Side-chain changes in a nanobody designed against a class IV aminotransferase

The target is a class IV aminotransferase from Calidithermus, possibly a single domain of it, with the sequence: MTRINGEPVGTPLPESLWHGFFVFTTLRLEAGEPLWLPEHLERLRRHARALGIAFPGFGALEREVEHYRRSRAGLLLRLAVAPEGYASSAPKPG

The starting nanobody, numbered sequentially along its chain, is: QVQLVESGGGLVQAGGSLRLSCAASGSTSGIKYMGWYRQAPGKQRDFLAVIESGGGTNYADSVKGRFTISRDNAKNTAYLQMNSLKVEDTAVYYCAALQYLDTISEYWGQGTQVTVSS

The predicted pose of the binder on its target:
């Protein structure tokens, strides 16, 4: 499942939109708990600054993680940041 | 592991030009971005320019039009052409690379001094 700027999308549009500049992190969800979340978000912030692109803020990305935590998404969650905004995705179970 | 070595820094008069080079060596597969940054005494490190492996670039407003970043993927080397240099461009200039594999790893060079005299 994929979301862009906090909204679900029906197709994997983020990959075609990310052919330019982007940064990402992949974090683990174990029993619904995001492992090492503060470290992941800080690294994502640092990498966005390294590319000179805007960072959406910790709050926006924390809300994305909470969404996947409640939906019981798969074990891996990808967060990405680009000049056009931010995206999240998780592989479908099974 | 990736090692970055900057070169091309030095003393130059205002209005002059310098070309910095940053050569990457080691396990260089997956280096998607190379960038240039600078830090003047007592200030934070500033973003200047970044280039993607496909040729896309992004510049800080403060150097747009005066600085040009380029890249030779075969040599794993990035360049910063700095024209119309001003005294306020005096700083240590750093190269960085972001390597995209399973995760993003960042690597930094040692820095090279650029001094612009009036």
């Amino acid at each position: 499942m994929t979301r862009i700027n906090g909204e679900p999308v029906g197709t994997p549009l983020p990959e075609s939109l990310w052919h330019g500049f982007f940064v990402f992190t992949t974090l683990r969800l174990e029993a619904g708990e995001p492992l090492w979340l503060p470290e992941h978000l800080e690294r994502l912030r640092r990498h966005a600054r390294a590319l000179g692109i805007a960072f959406p803020g910790f709050g926006a990305l924390e809300r994305e993680v909470e969404h996947y935590r409640r939906s019981r998404a798969g074990l891996l969650l990808r967060l990405a940041v680009a000049p056009e905004g931010y995206a999240s995705s998780a592989p479908k179970p099974g | 592991q990736v090692q970055l070595v900057e070169s091309g820094g030095g003393l130059v008069q205002a209005g002059g030009s310098l070309r910095l080079s940053c050569a990457a060596s080691g396990s260089t597969s997956g280096i998607k971005y190379m960038g240039w940054y600078r830090q003047a005494p007592g200030k934070q490190r500033d973003f200047l320019a970044v280039i993607e492996s496909g040729g896309g670039t992004n510049y800080a407003d403060s150097v747009k039009g005066r600085f040009t970043i380029s890249r030779d993927n075969a040599k794993n080397t990035a360049y910063l052409q700095m024209n119309s240099l001003k005294v306020e461009d005096t700083a240590v200039y750093y190269c960085a690379a972001l390597q995209y594999l399973d995760t993003i790893s960042e690597y930094w060079g040692q820095g090279t001094q650029v001094t612009v005299s009036s």

All structures and outcomes described here are computed predictions, and none has been tested by experiment.

The first design makes the change Y33L in CDR1 of the nanobody. The original tyrosine hydrogen bonds to the backbone of target G20 and F22 and rests against target F21 and L51. This change is expected to hurt greatly. The model cannot place the variant on the target with confidence, so its contacts are unknown. Leucine is hydrophobic but has no polar group, which may make it a poor neighbour for exposed target backbone.

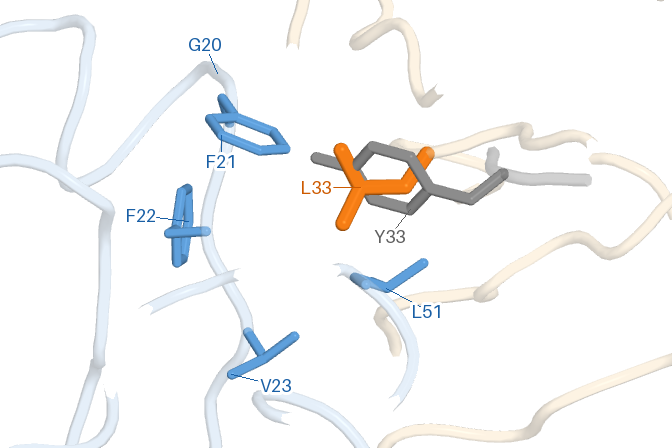
Y33L is shown with target G20, F21, F22, V23 and L51, with the old side chain in gray, the new one in orange and the target's residues in blue. The close-ups each come from a single predicted structure, whose polar contacts are dashed; the text follows the consensus of the predictions, so the two can differ.

The second design combines Y33L with K32R, at the adjacent CDR1 position where lysine lies against target F22. Relative to the starting nanobody, the pair is also expected to hurt severely, and again no reliable complex emerges. Arginine keeps the positive charge but does not rescue the leucine variant. Since Y33L is so damaging alone, little can be inferred about K32R itself.

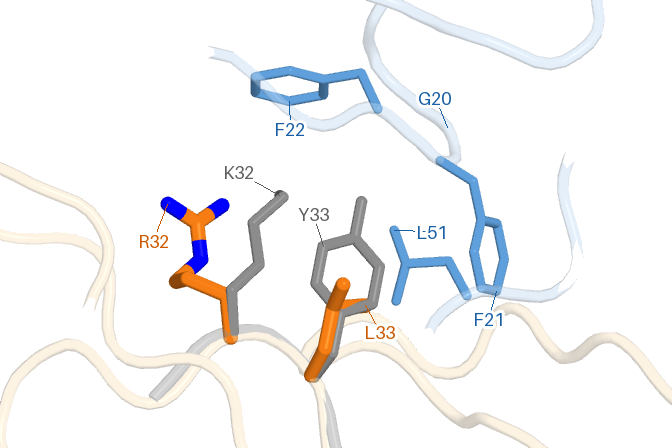
The variant with Y33L and K32R is laid onto the earlier design's pose, beside target G20, F21, F22 and L51.

Y100F and S105T come next, both in CDR3. Y100 packs against target F22 and F24 and hydrogen bonds to the F22 backbone, while S105 makes no lasting contact. Together they are expected to make little difference, and the starting nanobody is retained. F100 gives up the hydrogen bond but still meets both phenylalanines, and T105 stays off the target. The ring at position 100 therefore seems to matter more than its hydroxyl.

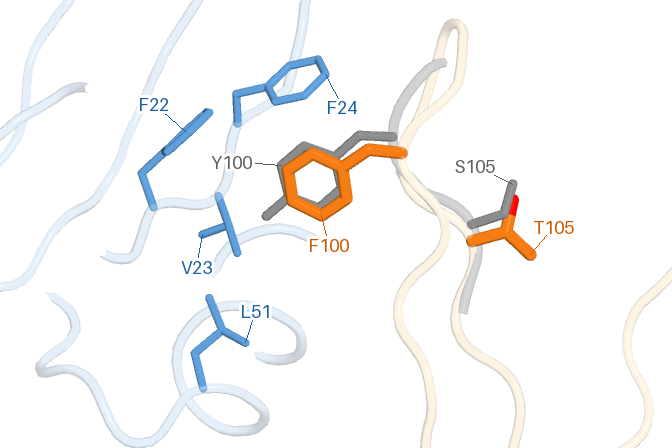
Y100F and S105T are shown with target F22, V23, F24 and L51.

In CDR2, N58R replaces an asparagine that touches target F21 and hydrogen bonds to the backbone of target L51 and G52. The change is expected to help, and this becomes the best design so far. Arginine preserves those interactions and also reaches target P83. Elsewhere, nanobody L98 gains contact with target A50, while nanobody V50 loses contact with target L51. Arginine probably suits this site because its long side chain offers packing surface as well as hydrogen bond donors for backbone carbonyls.

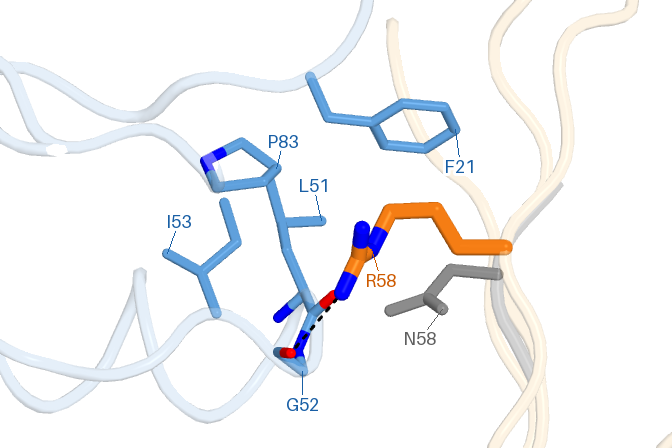
N58R is shown with target F21, L51, G52, I53 and P83.

With R58 carried forward, the following design makes the CDR3 change L98I. The leucine sits against A50 and L51 in a helix of the target. Although the two side chains are isomers, the swap is expected to hurt badly, and the model finds no convincing way to dock the variant. Isoleucine branches closer to the main chain, which may crowd its neighbours or prevent it from lying against the helix as leucine does.

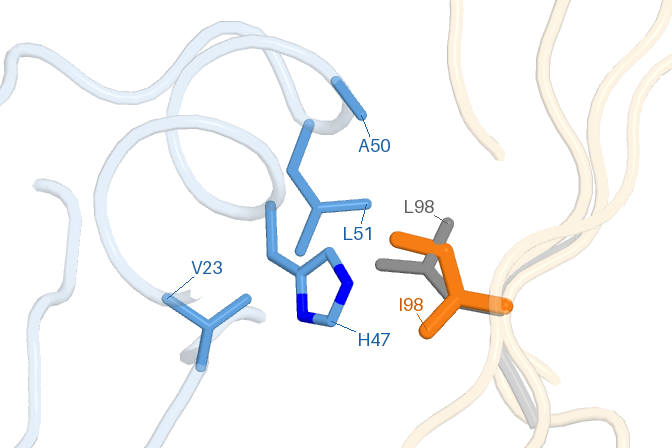
L98I is shown with target V23, H47, A50 and L51.

Y33N returns to the tyrosine that bonds to the backbone of target G20 and F22 and packs against target F21 and L51. The expected effect is about neutral, and the change is not kept. Asparagine retains only the contact with L51, and nanobody L98 loses its contact with target A50, but nanobody K32 now hydrogen bonds to the backbone of target G20. That new bond may partly compensate, and a small polar residue may sit more comfortably near the target backbone than leucine does. The tyrosine's own hydrogen bonds thus appear replaceable.

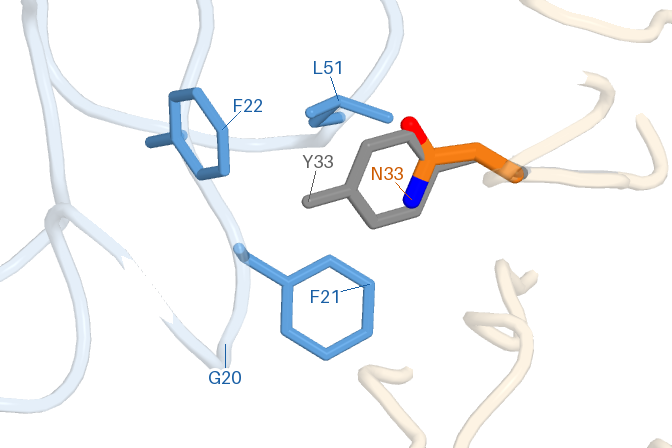
Y33N is shown with target G20, F21, F22 and L51.

Another design pairs T57A in CDR2 with I104L in CDR3. T57 only grazes target F21, whereas I104 packs against target V23, F24 and H47 and hydrogen bonds through its backbone to target R43. The combination is expected to hurt, so it is dropped. A57 remains marginal, and L104 keeps the backbone bond and the contacts with V23 and H47 but loses F24. Poorer packing at position 104 is a plausible cause, although neither change is tried alone.

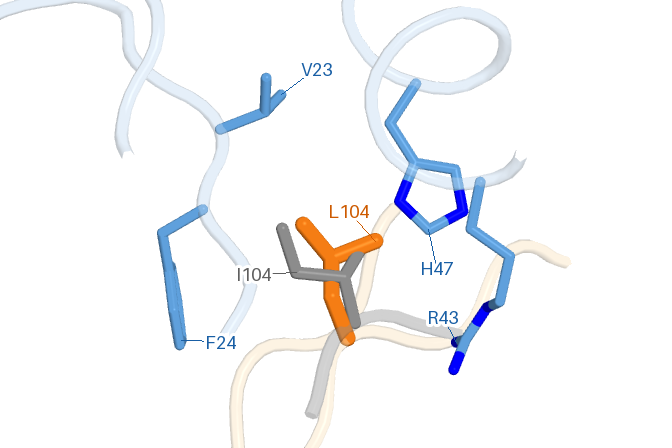
I104L is shown with target V23, F24, R43 and H47.

E106D shortens an acidic CDR3 side chain that lies against target R46 and H47 and forms a salt bridge with R46. This change is expected to help, and it joins R58 in the best design so far. Aspartate keeps the salt bridge and the packing against H47, and makes a hydrogen bond to H47 that glutamate had in the starting complex but no longer forms. Nanobody V50 regains target L51, while R58 loses target P83. The shorter side chain may hold its carboxylate in a better position to serve both the arginine and the histidine.

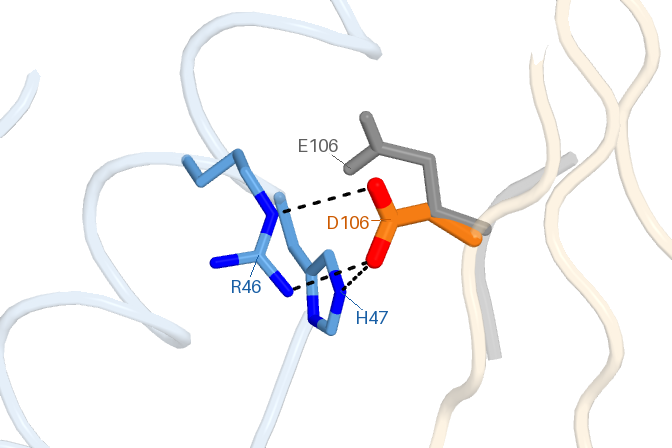
E106D is shown with target R46 and H47.

L98W puts tryptophan in place of the nanobody leucine that contacts target A50 and L51. Against the best design so far, it is expected to hurt heavily. No trustworthy binding arrangement is predicted, so the explanation is tentative, but the fused rings may be too bulky for the space beside the target helix.

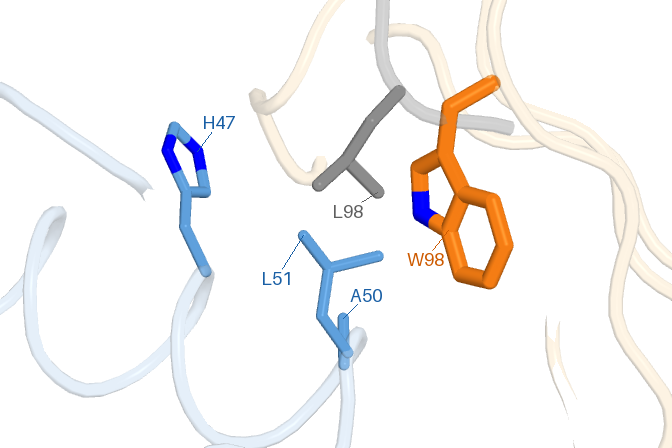
L98W is shown with target H47, A50 and L51.

The next design makes E52N in CDR2 and S105M in CDR3. Nanobody E52 rests on target F21, and S105 has no persistent partner on the target. The pair is expected to help, and both changes enter the best design so far. N52 stays against F21 and adds a hydrogen bond to the backbone of target G20, while nanobody K32 recovers contact with target F22. M105 does not engage the target. A neutral amide that can donate a hydrogen bond plausibly suits this loop better than a carboxylate, but the gain cannot be assigned to either change alone.

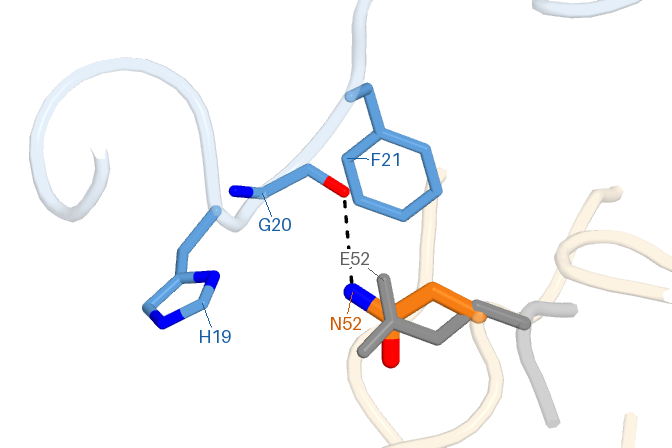
E52N is shown with target H19, G20 and F21.

I51V trims a CDR2 residue of the nanobody that only brushes target F21. It is expected neither to help nor to hurt appreciably, and is not adopted. Valine makes no consistent contact with the target, which suggests that the isoleucine's light touch contributes little.

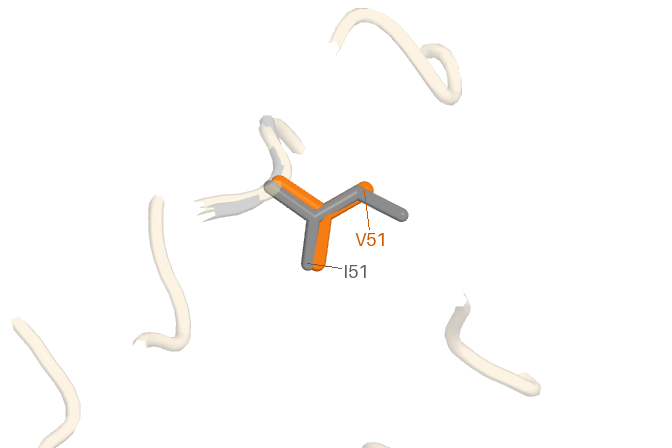
I51V is shown, with no target residue close enough to be drawn.

I51V is then combined with L98F, so that the same peripheral isoleucine is replaced along with the leucine that packs against target A50 and L51. The expected result is much the same as for the best design so far, which stands. V51 again stays clear of the target, and F98 keeps both of the leucine's partners. As I51V is neutral alone, phenylalanine appears to be tolerated. Like leucine, it is unbranched at the beta carbon, and it is smaller than tryptophan, so both shape and size probably matter here.

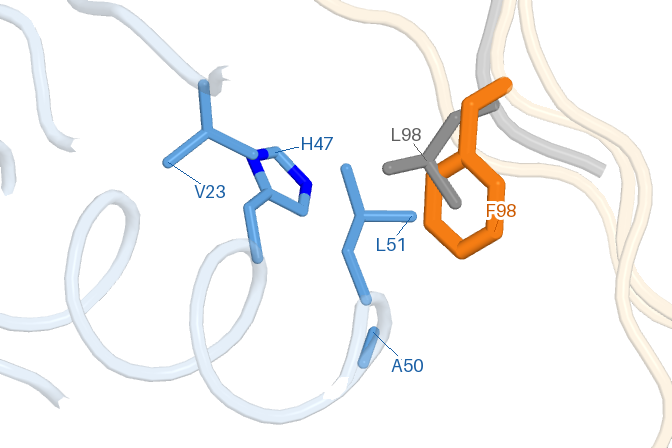
L98F is shown with target V23, H47, A50 and L51.

A further design makes K32Y and N52V. Nanobody K32 lies against target F22, and N52 touches target F21 while bonding to the backbone of target G20. These changes are expected to hurt sharply, and the position of the variant on the target becomes uncertain. Valine cannot make the amide's hydrogen bond, and tyrosine puts a rigid ring where a flexible, charged chain was. Either or both could be responsible.

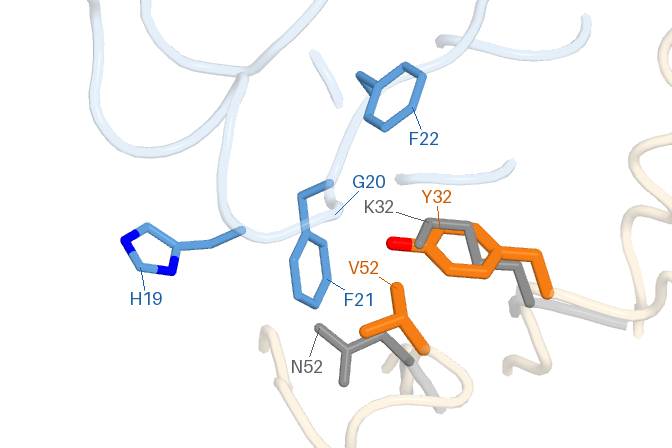
N52V and K32Y are shown with target H19, G20, F21 and F22.

Y33V places a small, branched side chain where the nanobody's tyrosine meets target F21 and L51 and the backbone of G20 and F22. It is expected to hurt a great deal, and the model settles on no dependable complex. As with leucine, the likely difficulty is that the ring is lost and nothing polar is left to face the target loop.

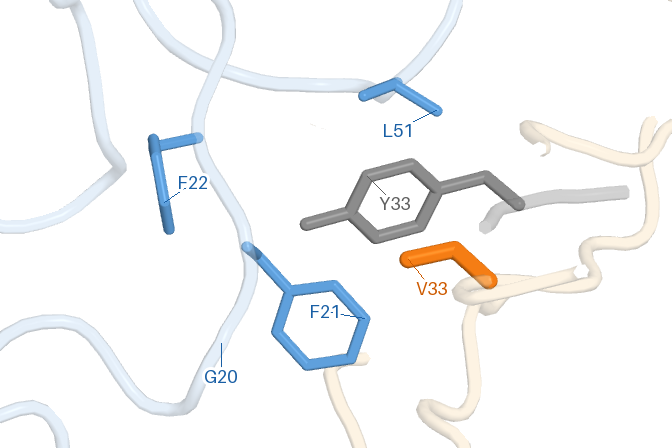
Y33V is shown with target G20, F21, F22 and L51.

Y33P exchanges the same tyrosine, with its backbone bonds and its packing on target F21 and L51, for proline. This too is expected to hurt greatly. A complex is predicted, but P33 touches only L51, and the losses spread: nanobody K32 leaves target F22, N52 loses its bond to target G20, and L98 leaves target A50. Asparagine also touches only L51 yet is tolerated, so the difference may lie in proline's lack of a hydrogen bond donor and its constraint on the main chain.

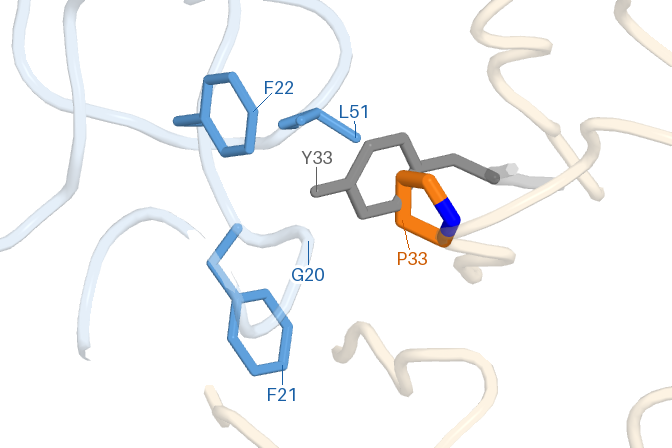
Y33P is shown with target G20, F21, F22 and L51.

In CDR3, L101I alters a leucine that makes only glancing contact with target F24. No real change is expected, and leucine is retained. Isoleucine is just as marginal a partner for F24. The same swap is costly at position 98, which suggests that branching matters much less at the edge of the interface.

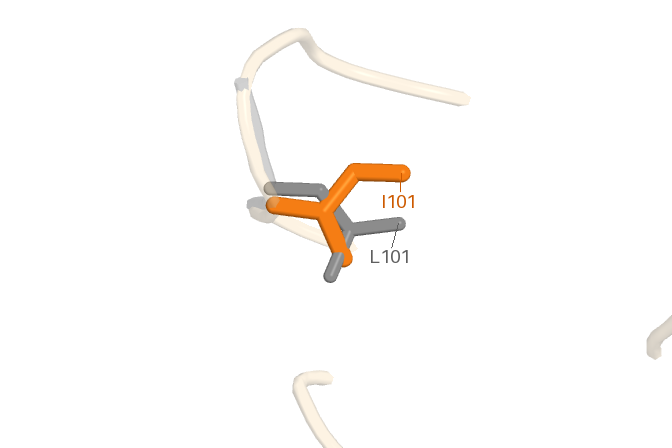
L101I is shown, with no target residue close enough to be drawn.

R58N restores the starting residue at a position where arginine now packs against target F21 and P83 and bonds to the backbone of target L51 and G52. The reversal is expected to hurt substantially. Asparagine keeps F21 and the backbone bonds but does not reach P83. In addition, nanobody K32 loses target F22, and both Y37 and L98 lose their packing against target A50. Arginine may therefore help to seat the whole nanobody, since P83 alone is an unlikely explanation: that contact is absent from the favourable E106D design.

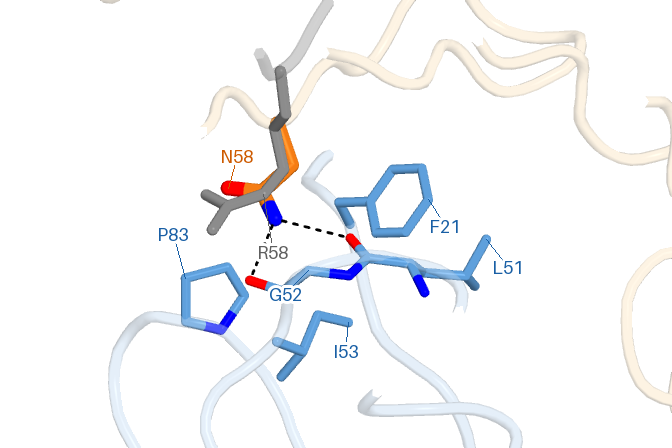
R58N is shown with target F21, L51, G52, I53 and P83.

The best design overall carries E52N, N58R, S105M and E106D. It is predicted to be far better than the starting nanobody, although confidence in its modelled interface is only moderate. Its sequence is: QVQLVESGGGLVQAGGSLRLSCAASGSTSGIKYMGWYRQAPGKQRDFLAVINSGGGTRYADSVKGRFTISRDNAKNTAYLQMNSLKVEDTAVYYCAALQYLDTIMDYWGQGTQVTVSS

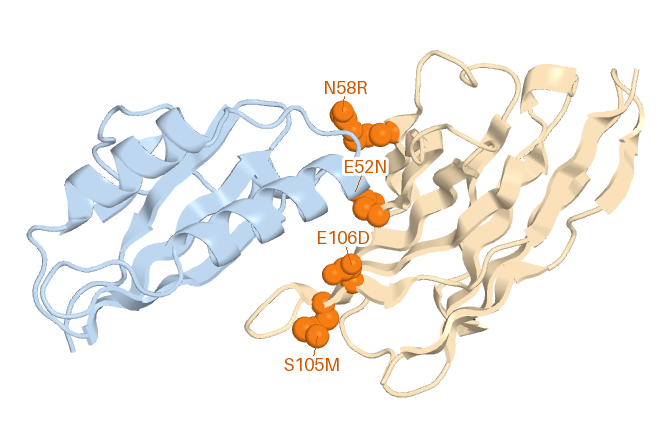
The final complex is shown with the target in pale blue, the nanobody in pale orange and the side chains that differ from the start as orange spheres.

Against this target, the predictions favor a binder that covers the hydrophobic surface of F21, F22, V23, F24, A50 and L51 while offering polar groups to the nearby backbone. On the nanobody, that means tyrosine at 33, with asparagine tolerated, and arginine at 58. Position 98 takes leucine or phenylalanine, and position 106 favors aspartate facing target R46 and H47. Less direct evidence, from paired changes, supports asparagine at 52, an aromatic ring at 100 and isoleucine at 104. Nanobody Y37, F47 and V50 also contact the target around A50, L51 and G52, but are never varied. Positions 51 and 101 accept conservative changes, and the contribution of M105 is unresolved.

The predictions argue against leucine, valine or proline at nanobody position 33, isoleucine or tryptophan at 98, a return to asparagine at 58, and the pairs K32Y with N52V and T57A with I104L. Hydrophobicity alone does not appear sufficient here, since the favored side chains also match the shape of the surface or supply hydrogen bonds to it.